# Shaping a nanobody against a Helicobacter YhcH/YjgK/YiaL family protein

The target is a YhcH/YjgK/YiaL family protein from Helicobacter: MALVGHLTQFQRFFKQQKQLDRAYQYLTECLSSGVVRNRILALEDKKEVRYELGDGIVAIEQTYPLKSQEEGFFESHKKFVDFQLCVQGNEYIFVGYKKEFEILQEYDESKDLIVYKNPLHSQQLTALHRFFFLSGVLGIFFPDDVHAGGIDSLESKLTPPKKSVLKVPLELLNTI

The starting binder is a 112-residue nanobody: EVQLVESGGGLVQAGGSLRLSCVASGITDSNPVLAWYRQPPGNERDWVATIGSEKTFYADSVKGRFTVSRDNAKNTLYLQMNSLEPEDTATYYCWDVLRQIWGQGTLVTVSS

Predicted complex (target, then binder):
Amino acid sequence: MALVGHLTQFQRFFKQQKQLDRAYQYLTECLSSGVVRNRILALEDKKEVRYELGDGIVAIEQTYPLKSQEEGFFESHKKFVDFQLCVQGNEYIFVGYKKEFEILQEYDESKDLIVYKNPLHSQQLTALHRFFFLSGVLGIFFPDDVHAGGIDSLESKLTPPKKSVLKVPLELLNTI
Amino acid sequence: EVQLVESGGGLVQAGGSLRLSCVASGITDSNPVLAWYRQPPGNERDWVATIGSEKTFYADSVKGRFTVSRDNAKNTLYLQMNSLEPEDTATYYCWDVLRQIWGQGTLVTVSS
């Protein structure tokens, strides 16, 4: 089940996940005045930069243009859990339960990726949740959480996000 | 570098047929996930169809009239459009789902 909230709301979660102390420190640095925040804010359009944090955790600092919900890219992962932090700008991220999705591409081990049909292309009701991300909002997406980020507003154009996505090995997490 | 080039658009009478092609260059995947979208004049792009690794999906508005196929030897995606209606008038785009790359589009005009 996906977890979404402000980073400050996750303090208890990270205290129960001591192997994630470096990840929590890094996410805090993303929101604090300093080198990490400044380099994320300096990202050029459509760029990403990868950093190893230890224990197999990779931080992917990125920015990208937003797209319509009709163009949503719905994905999940098997080996890694996504910790997605918005540092600046905005996006909508759709989240749903993988058993409610049709698969477009079966699991690709080299990319740790399953790709799903956009459920918004049909009239069928789907329990699809839409979360608004702005500075300080963290989303944690587990293997059962199909998600599509980079979604613009229907009413007005949002400012593209500058963000960090941590790829956290599933085996590092205590079962919740 | 991946590039997508659409062709086969044109003017056709309602009830007619057209076949669109999308030639993909620089793709090394054996079964790329590709899609067709269309943009009616003055409107946003609408999803038409997607060819996945094992299944093909169609928008309700085109189901039964449009067929997607591919020729991997030519790296070409096809859209066979039958029983065309004036509402099918649009610029048709090819889309690489994984790489999120658009083609340049090909215009289809369906006259009454």

The site consists mostly of target loops, including Lys67 to Phe73 and Glu102 to Glu106. The nanobody meets it with its three binding loops (CDR1, CDR2 and CDR3) and part of its framework. Numbering is sequential along each chain, with no antibody scheme applied. All structures and binding outcomes here are computed, not measured.

## 1. Ser53Glu

Q: Binder Ser53, in CDR2, hydrogen-bonds to the backbone of target Leu104. What does a longer, acidic glutamate do here?

A: Predicted binding is improved, and the change is carried forward. Glu53 keeps the backbone-to-backbone bond with target Leu104, rests against Gln105 and hydrogen-bonds to the Glu106 backbone. Its reach probably lets it engage more of this loop.

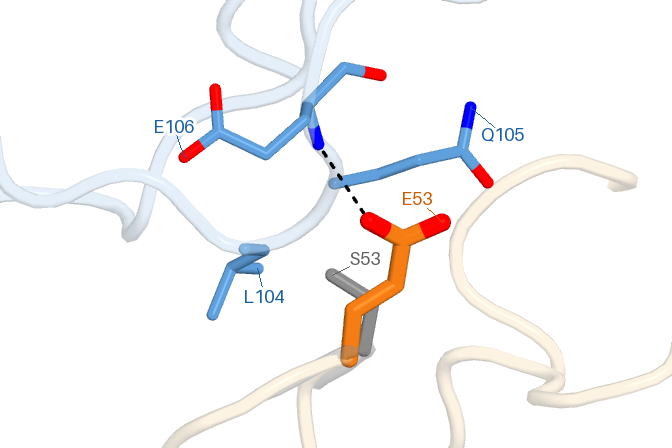
Ser53Glu, with the old side chain gray, the new one orange, and target Leu104, Gln105 and Glu106 blue. The close-ups each come from a single predicted structure, whose polar contacts are dashed; the text follows the consensus of the predictions, so the two can differ.

## 2. Phe57Asp

Q: Binder Phe57, in CDR2, lies against target Glu102, Leu104 and Lys117. How does aspartate compare?

A: It is computed to be strongly unfavorable. Asp57 forms a salt bridge with target Lys117, but gives up Leu104 and sits near the like charge of Glu102. Binder Glu53 also loses its backbone bond to target Leu104. One ion pair apparently cannot offset repulsion and lost hydrophobic contact.

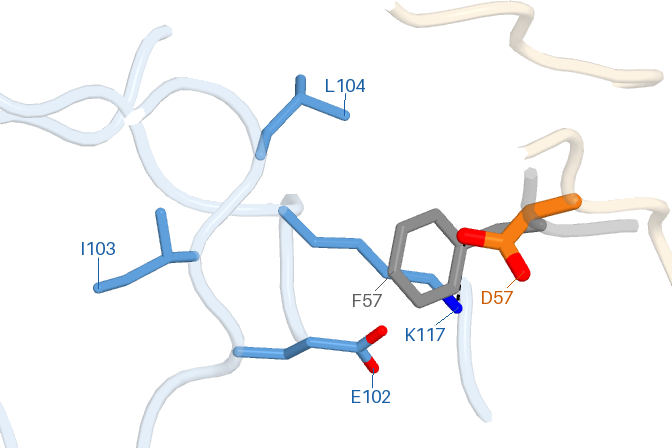
Phe57Asp beside target Glu102, Leu104 and Lys117.

## 3. Leu98Phe

Q: In CDR3, binder Leu98 touches target Gln105 and Val115. What if it becomes phenylalanine?

A: Predicted binding is greatly reduced. The ring meets target Phe73 and Leu113 instead, while binder Gln100 loses its contact with Phe73. The added bulk may disturb how CDR3 sits.

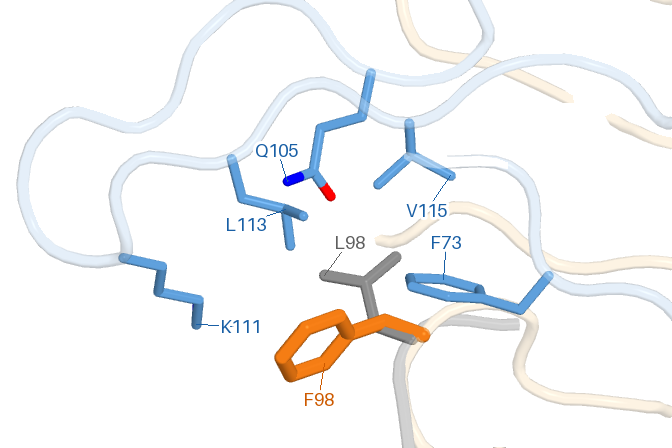
Leu98Phe among target Phe73, Gln105, Leu113 and Val115.

## 4. Val33Pro + Phe57Asp + Gln100Ser

Q: Binder Val33, in CDR1, touches target Leu104, as does Phe57. Binder Gln100, in CDR3, hydrogen-bonds to target Lys67 and touches Phe73. How do proline, aspartate and serine fare together?

A: The combination is computed to be highly unfavorable, and no reliable binding arrangement emerges. Phe57Asp, already damaging alone, could be explanation enough.

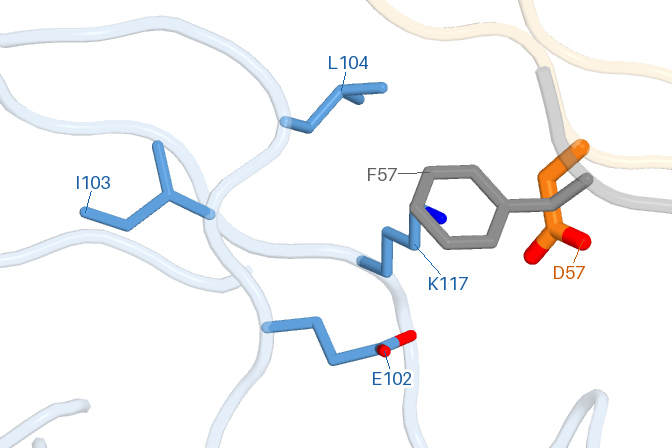
The Phe57Asp change near target Glu102, Leu104 and Lys117.

## 5. Glu53Arg + Lys55Tyr + Val97Met

Q: Binder Glu53 contacts target Leu104 through Glu106, CDR2's Lys55 forms a salt bridge with target Glu102, and CDR3's Val97 touches target Phe73. What follows from enlarging all three?

A: Predicted binding is sharply reduced, and the nanobody cannot be placed with confidence. Crowding or altered charge may contribute, but no single change can be blamed.

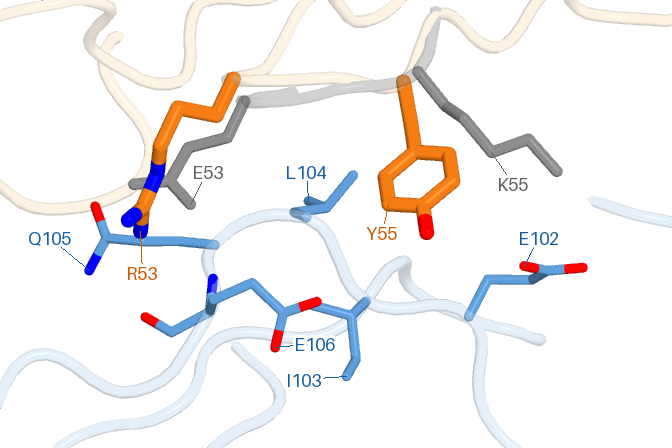
Glu53Arg + Lys55Tyr, overlaid on the earlier pose, along target Glu102 to Glu106.

## 6. Phe57Met

Q: Methionine is hydrophobic and flexible. What happens when it replaces binder Phe57 against target Glu102, Leu104 and Lys117?

A: The change is computed to be very unfavorable, leaving the complex uncertain. Together with the aspartate result, this suggests that the flat ring's shape matters as well as its hydrophobicity.

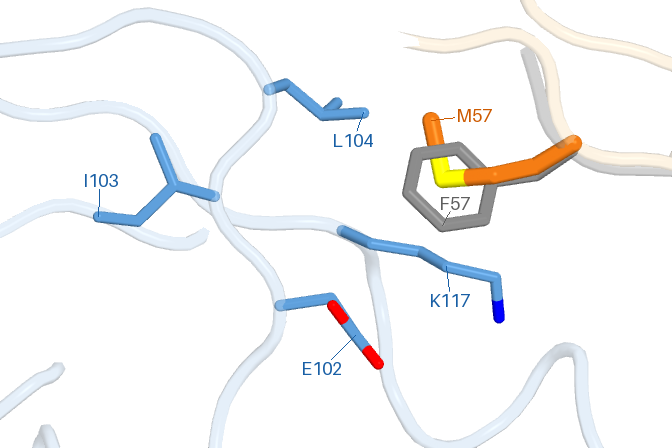
Phe57Met, overlaid on the earlier pose, with target Glu102, Leu104 and Lys117.

## 7. Val33Tyr

Q: Binder Val33 sets a compact side chain against target Leu104. What does tyrosine do in its place?

A: Predicted binding is much reduced. There is no dependable structure to inspect, but the large ring plausibly lacks room.

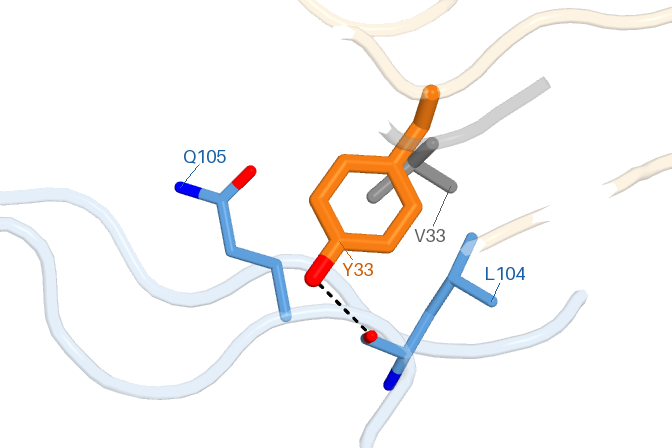
Val33Tyr beside target Leu104 and Gln105.

## 8. Lys55Val + Phe57Ala + Leu98Val

Q: Binder Lys55 pairs with target Glu102, binder Phe57 covers the target's Leu104 patch, and binder Leu98 touches target Gln105 and Val115. What if all three shrink?

A: This mutant is computed to be strongly unfavorable, with no clear placement on the target. Losing the Phe57 ring is a likely cause, though the changes are not separated here.

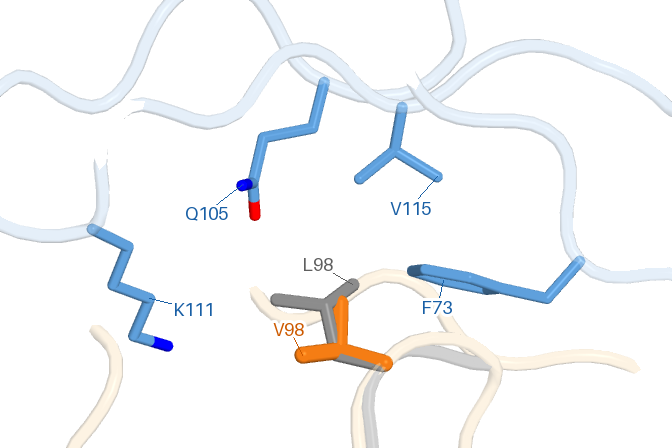
Leu98Val, overlaid on the earlier pose, with target Phe73, Gln105 and Val115.

## 9. Gly52Glu + Glu53Tyr + Phe57Ile

Q: Within CDR2, Gly52 grazes target Leu104, Glu53 bonds to its backbone and Phe57 leans on it. How do glutamate, tyrosine and isoleucine compare?

A: Predicted binding is greatly reduced, and the contacts cannot be read reliably. The mutant both adds bulk beside the target loop and removes the Phe57 ring, and either might be responsible.

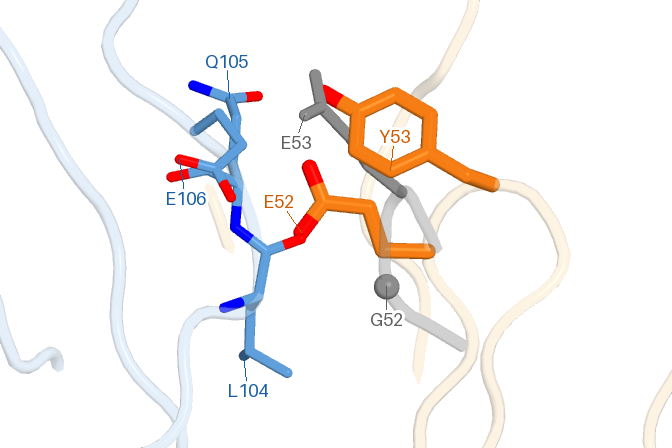
Gly52Glu + Glu53Tyr, overlaid on the earlier pose, with target Leu104, Gln105 and Glu106.

## 10. Glu53Leu + Phe57Trp + Gln100Leu

Q: Binder Glu53 hydrogen-bonds to the target backbone, binder Gln100 bonds to target Lys67, and binder Phe57 rests on target Glu102, Leu104 and Lys117. What do two leucines and a larger ring bring?

A: They are computed to be highly unfavorable, giving no trustworthy complex. Leucine side chains cannot hydrogen-bond and tryptophan may be too large, but their individual effects are unknown.

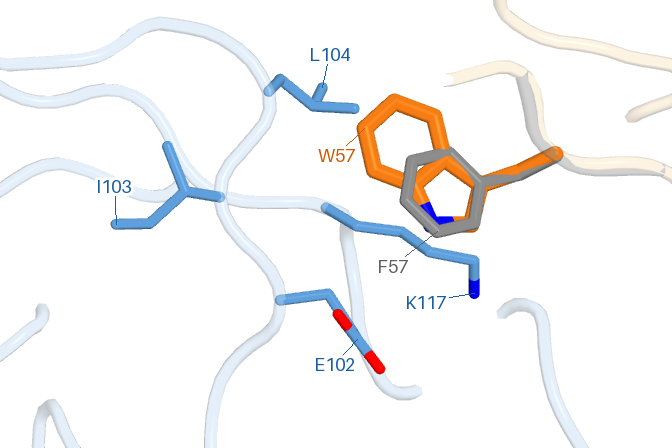
Phe57Trp, overlaid on the earlier pose, with target Glu102, Leu104 and Lys117.

## 11. Val33Pro

Q: Binder Val33 contacts target Leu104. What does proline do when it is the only change?

A: Predicted binding is essentially unchanged, so the best design so far keeps valine. Pro33 still touches target Leu104, and binder Leu98 gains contact with target Phe73. Either compact, nonpolar residue seems to fit where tyrosine does not.

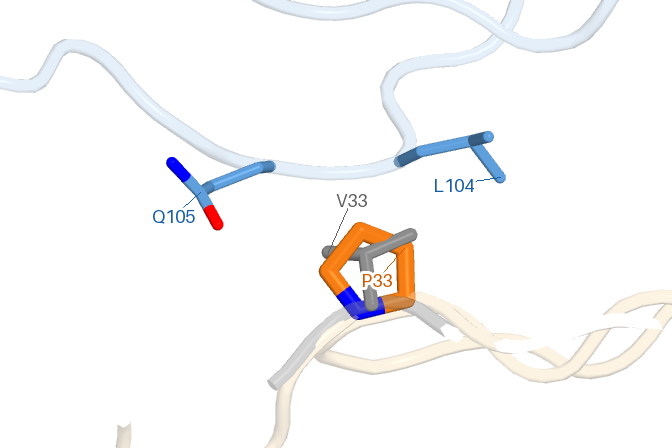
Val33Pro next to target Leu104 and Gln105.

## 12. Val33Pro + Glu53Asn + Glu54Ala

Q: Binder Val33 touches target Leu104, binder Glu53 runs along target Leu104 to Glu106, and CDR2's Glu54 lies near target Glu106, another negative charge. What happens with proline, asparagine and alanine?

A: The combination is computed to be favorable and becomes the best design so far. Ala54 nestles against target Ile103, Leu104 and Glu106, adding a backbone-to-backbone bond with Leu104. Asn53 retains glutamate's contacts and adds a backbone hydrogen bond to target Gln105 and packing against Glu106.

In CDR1, Pro33 and Asn31 now engage target Gln105, and Asp29 forms a salt bridge with target Lys111. Binder Leu98 trades target Gln105 and Val115 for Phe73, while binder Trp47 leaves target Lys117. Relieving charge repulsion may let CDR2 settle closer, although none of the three changes can take sole credit.

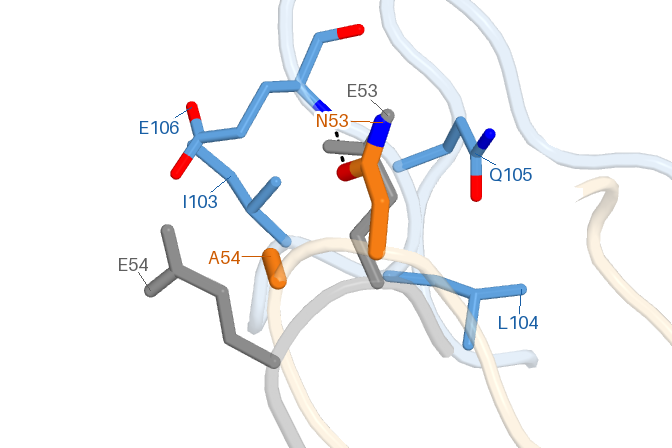
Glu53Asn + Glu54Ala along target Ile103 to Glu106.

## 13. Ile51Met + Lys55Tyr + Gln100Tyr

Q: CDR2's Ile51 only brushes target Leu104, binder Lys55 pairs with target Glu102, and binder Gln100 bonds to target Lys67. How do a methionine and two tyrosines fare?

A: Predicted binding is sharply reduced, with no convincing bound arrangement. The new rings may be hard to accommodate, but there are no reliable contacts to show it.

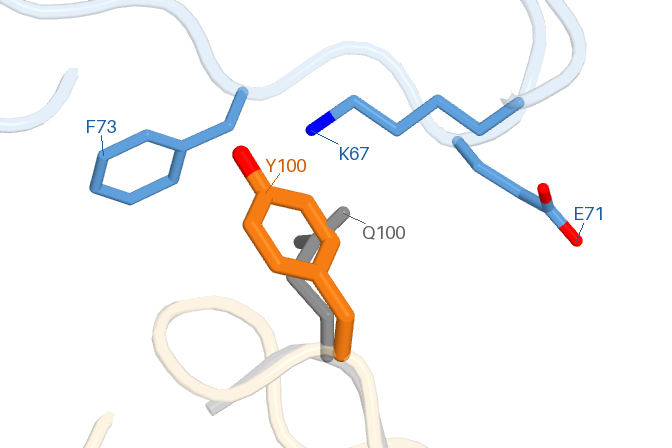
Gln100Tyr, overlaid on the earlier pose, with target Lys67, Glu71 and Phe73.

## 14. Lys55Ala

Q: Binder Lys55 makes a salt bridge with target Glu102. What comes of trimming it to alanine?

A: Predicted binding is about the same, and the best design so far keeps lysine. Ala55 loses the bridge and only skims target Ile103 and Leu104. The bridge probably contributes little, as is common when water competes for the charges.

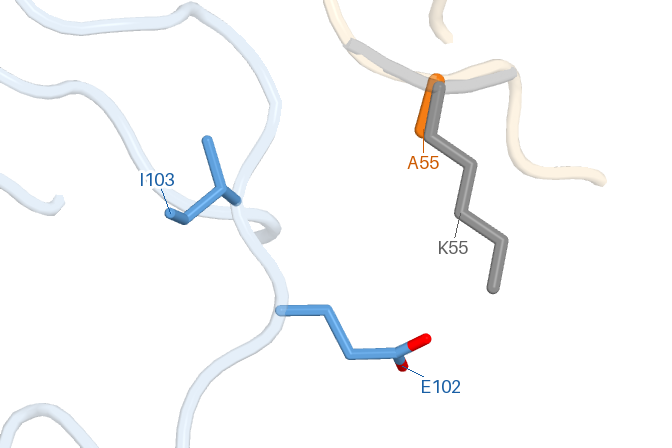
Lys55Ala near target Glu102 and Ile103.

## 15. Asn53Phe

Q: Binder Asn53 hydrogen-bonds along target Leu104, Gln105 and Glu106. What does phenylalanine do here?

A: It is computed to be very unfavorable, and the nanobody's position becomes uncertain. Serine, glutamate and asparagine are all accommodated, so this stretch of target backbone likely suits a polar neighbor better than a bulky hydrophobic one.

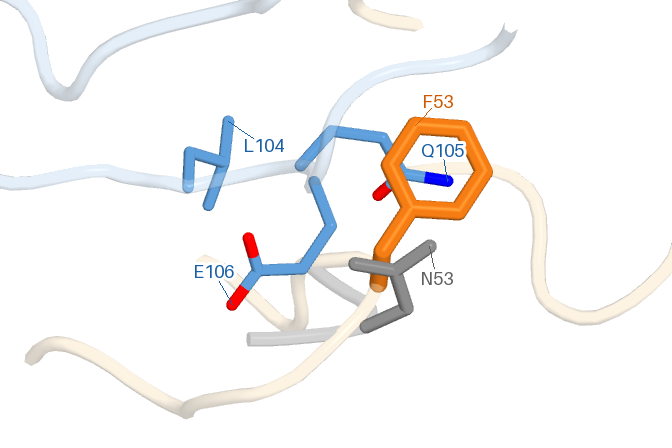
Asn53Phe, overlaid on the earlier pose, with target Leu104, Gln105 and Glu106.

## 16. Gly52Phe

Q: Binder Gly52 makes only faint contact with target Leu104 and Gln105. What if it gains an aromatic side chain?

A: Predicted binding is greatly reduced, and no dependable complex results. The ring may clash, or CDR2 may need a backbone shape that glycine adopts most easily.

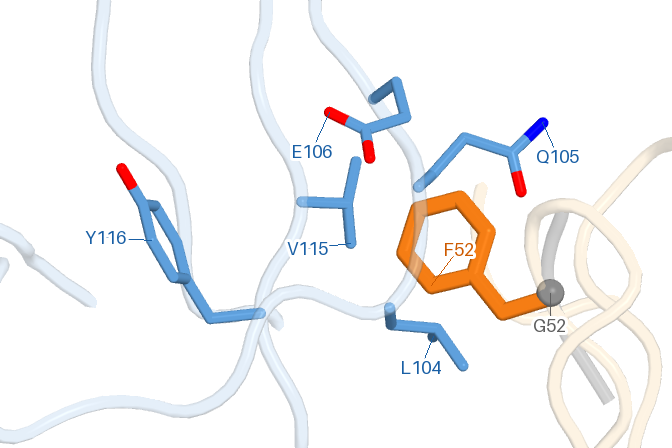
Gly52Phe, overlaid on the earlier pose, with target Leu104, Gln105, Val115 and Tyr116.

## What this target wants from a binder

The best design overall is mutant 12: EVQLVESGGGLVQAGGSLRLSCVASGITDSNPPLAWYRQPPGNERDWVATIGNAKTFYADSVKGRFTVSRDNAKNTLYLQMNSLEPEDTATYYCWDVLRQIWGQGTLVTVSS

It differs from the start by Val33Pro + Ser53Asn + Glu54Ala. Its predicted binding is greatly improved over the start, and its interface is modelled with confidence.

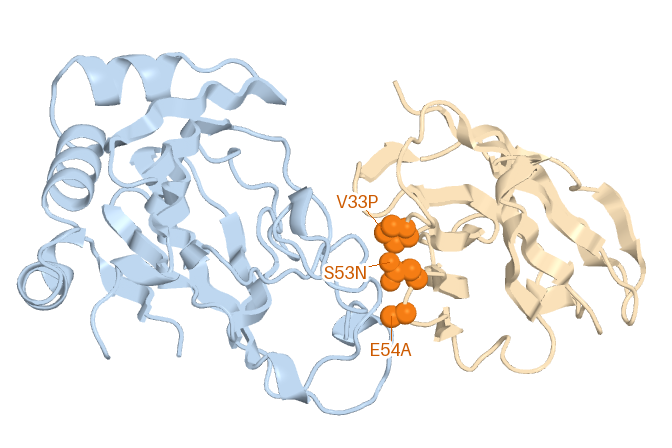
The final complex, with the target pale blue, the binder pale orange and the side chains of Val33Pro + Ser53Asn + Glu54Ala as orange spheres.

The predictions favor a CDR2 that lies close along target Ile103 to Glu106 and bonds to its backbone. On the binder, that means glycine at 52, a polar residue such as asparagine at 53 and, at least in combination, a small uncharged alanine at 54. Target Leu104 is best surrounded by binder Phe57, Thr50 and a compact proline or valine at 33.

Elsewhere, binder Val97 and Leu98 meet target Phe73, while binder Asp29, Tyr37 and Gln100 make polar contacts with target Lys111, Glu70 and Lys67, respectively. Most of these are not tested individually. Binder Lys55's salt bridge appears dispensable.

The predictions argue against the bulky aromatic residues tried singly at binder positions 33, 52, 53 and 98, against replacing Phe57 and, more tentatively, against negative charge at 54 or 57, beside the target's glutamates.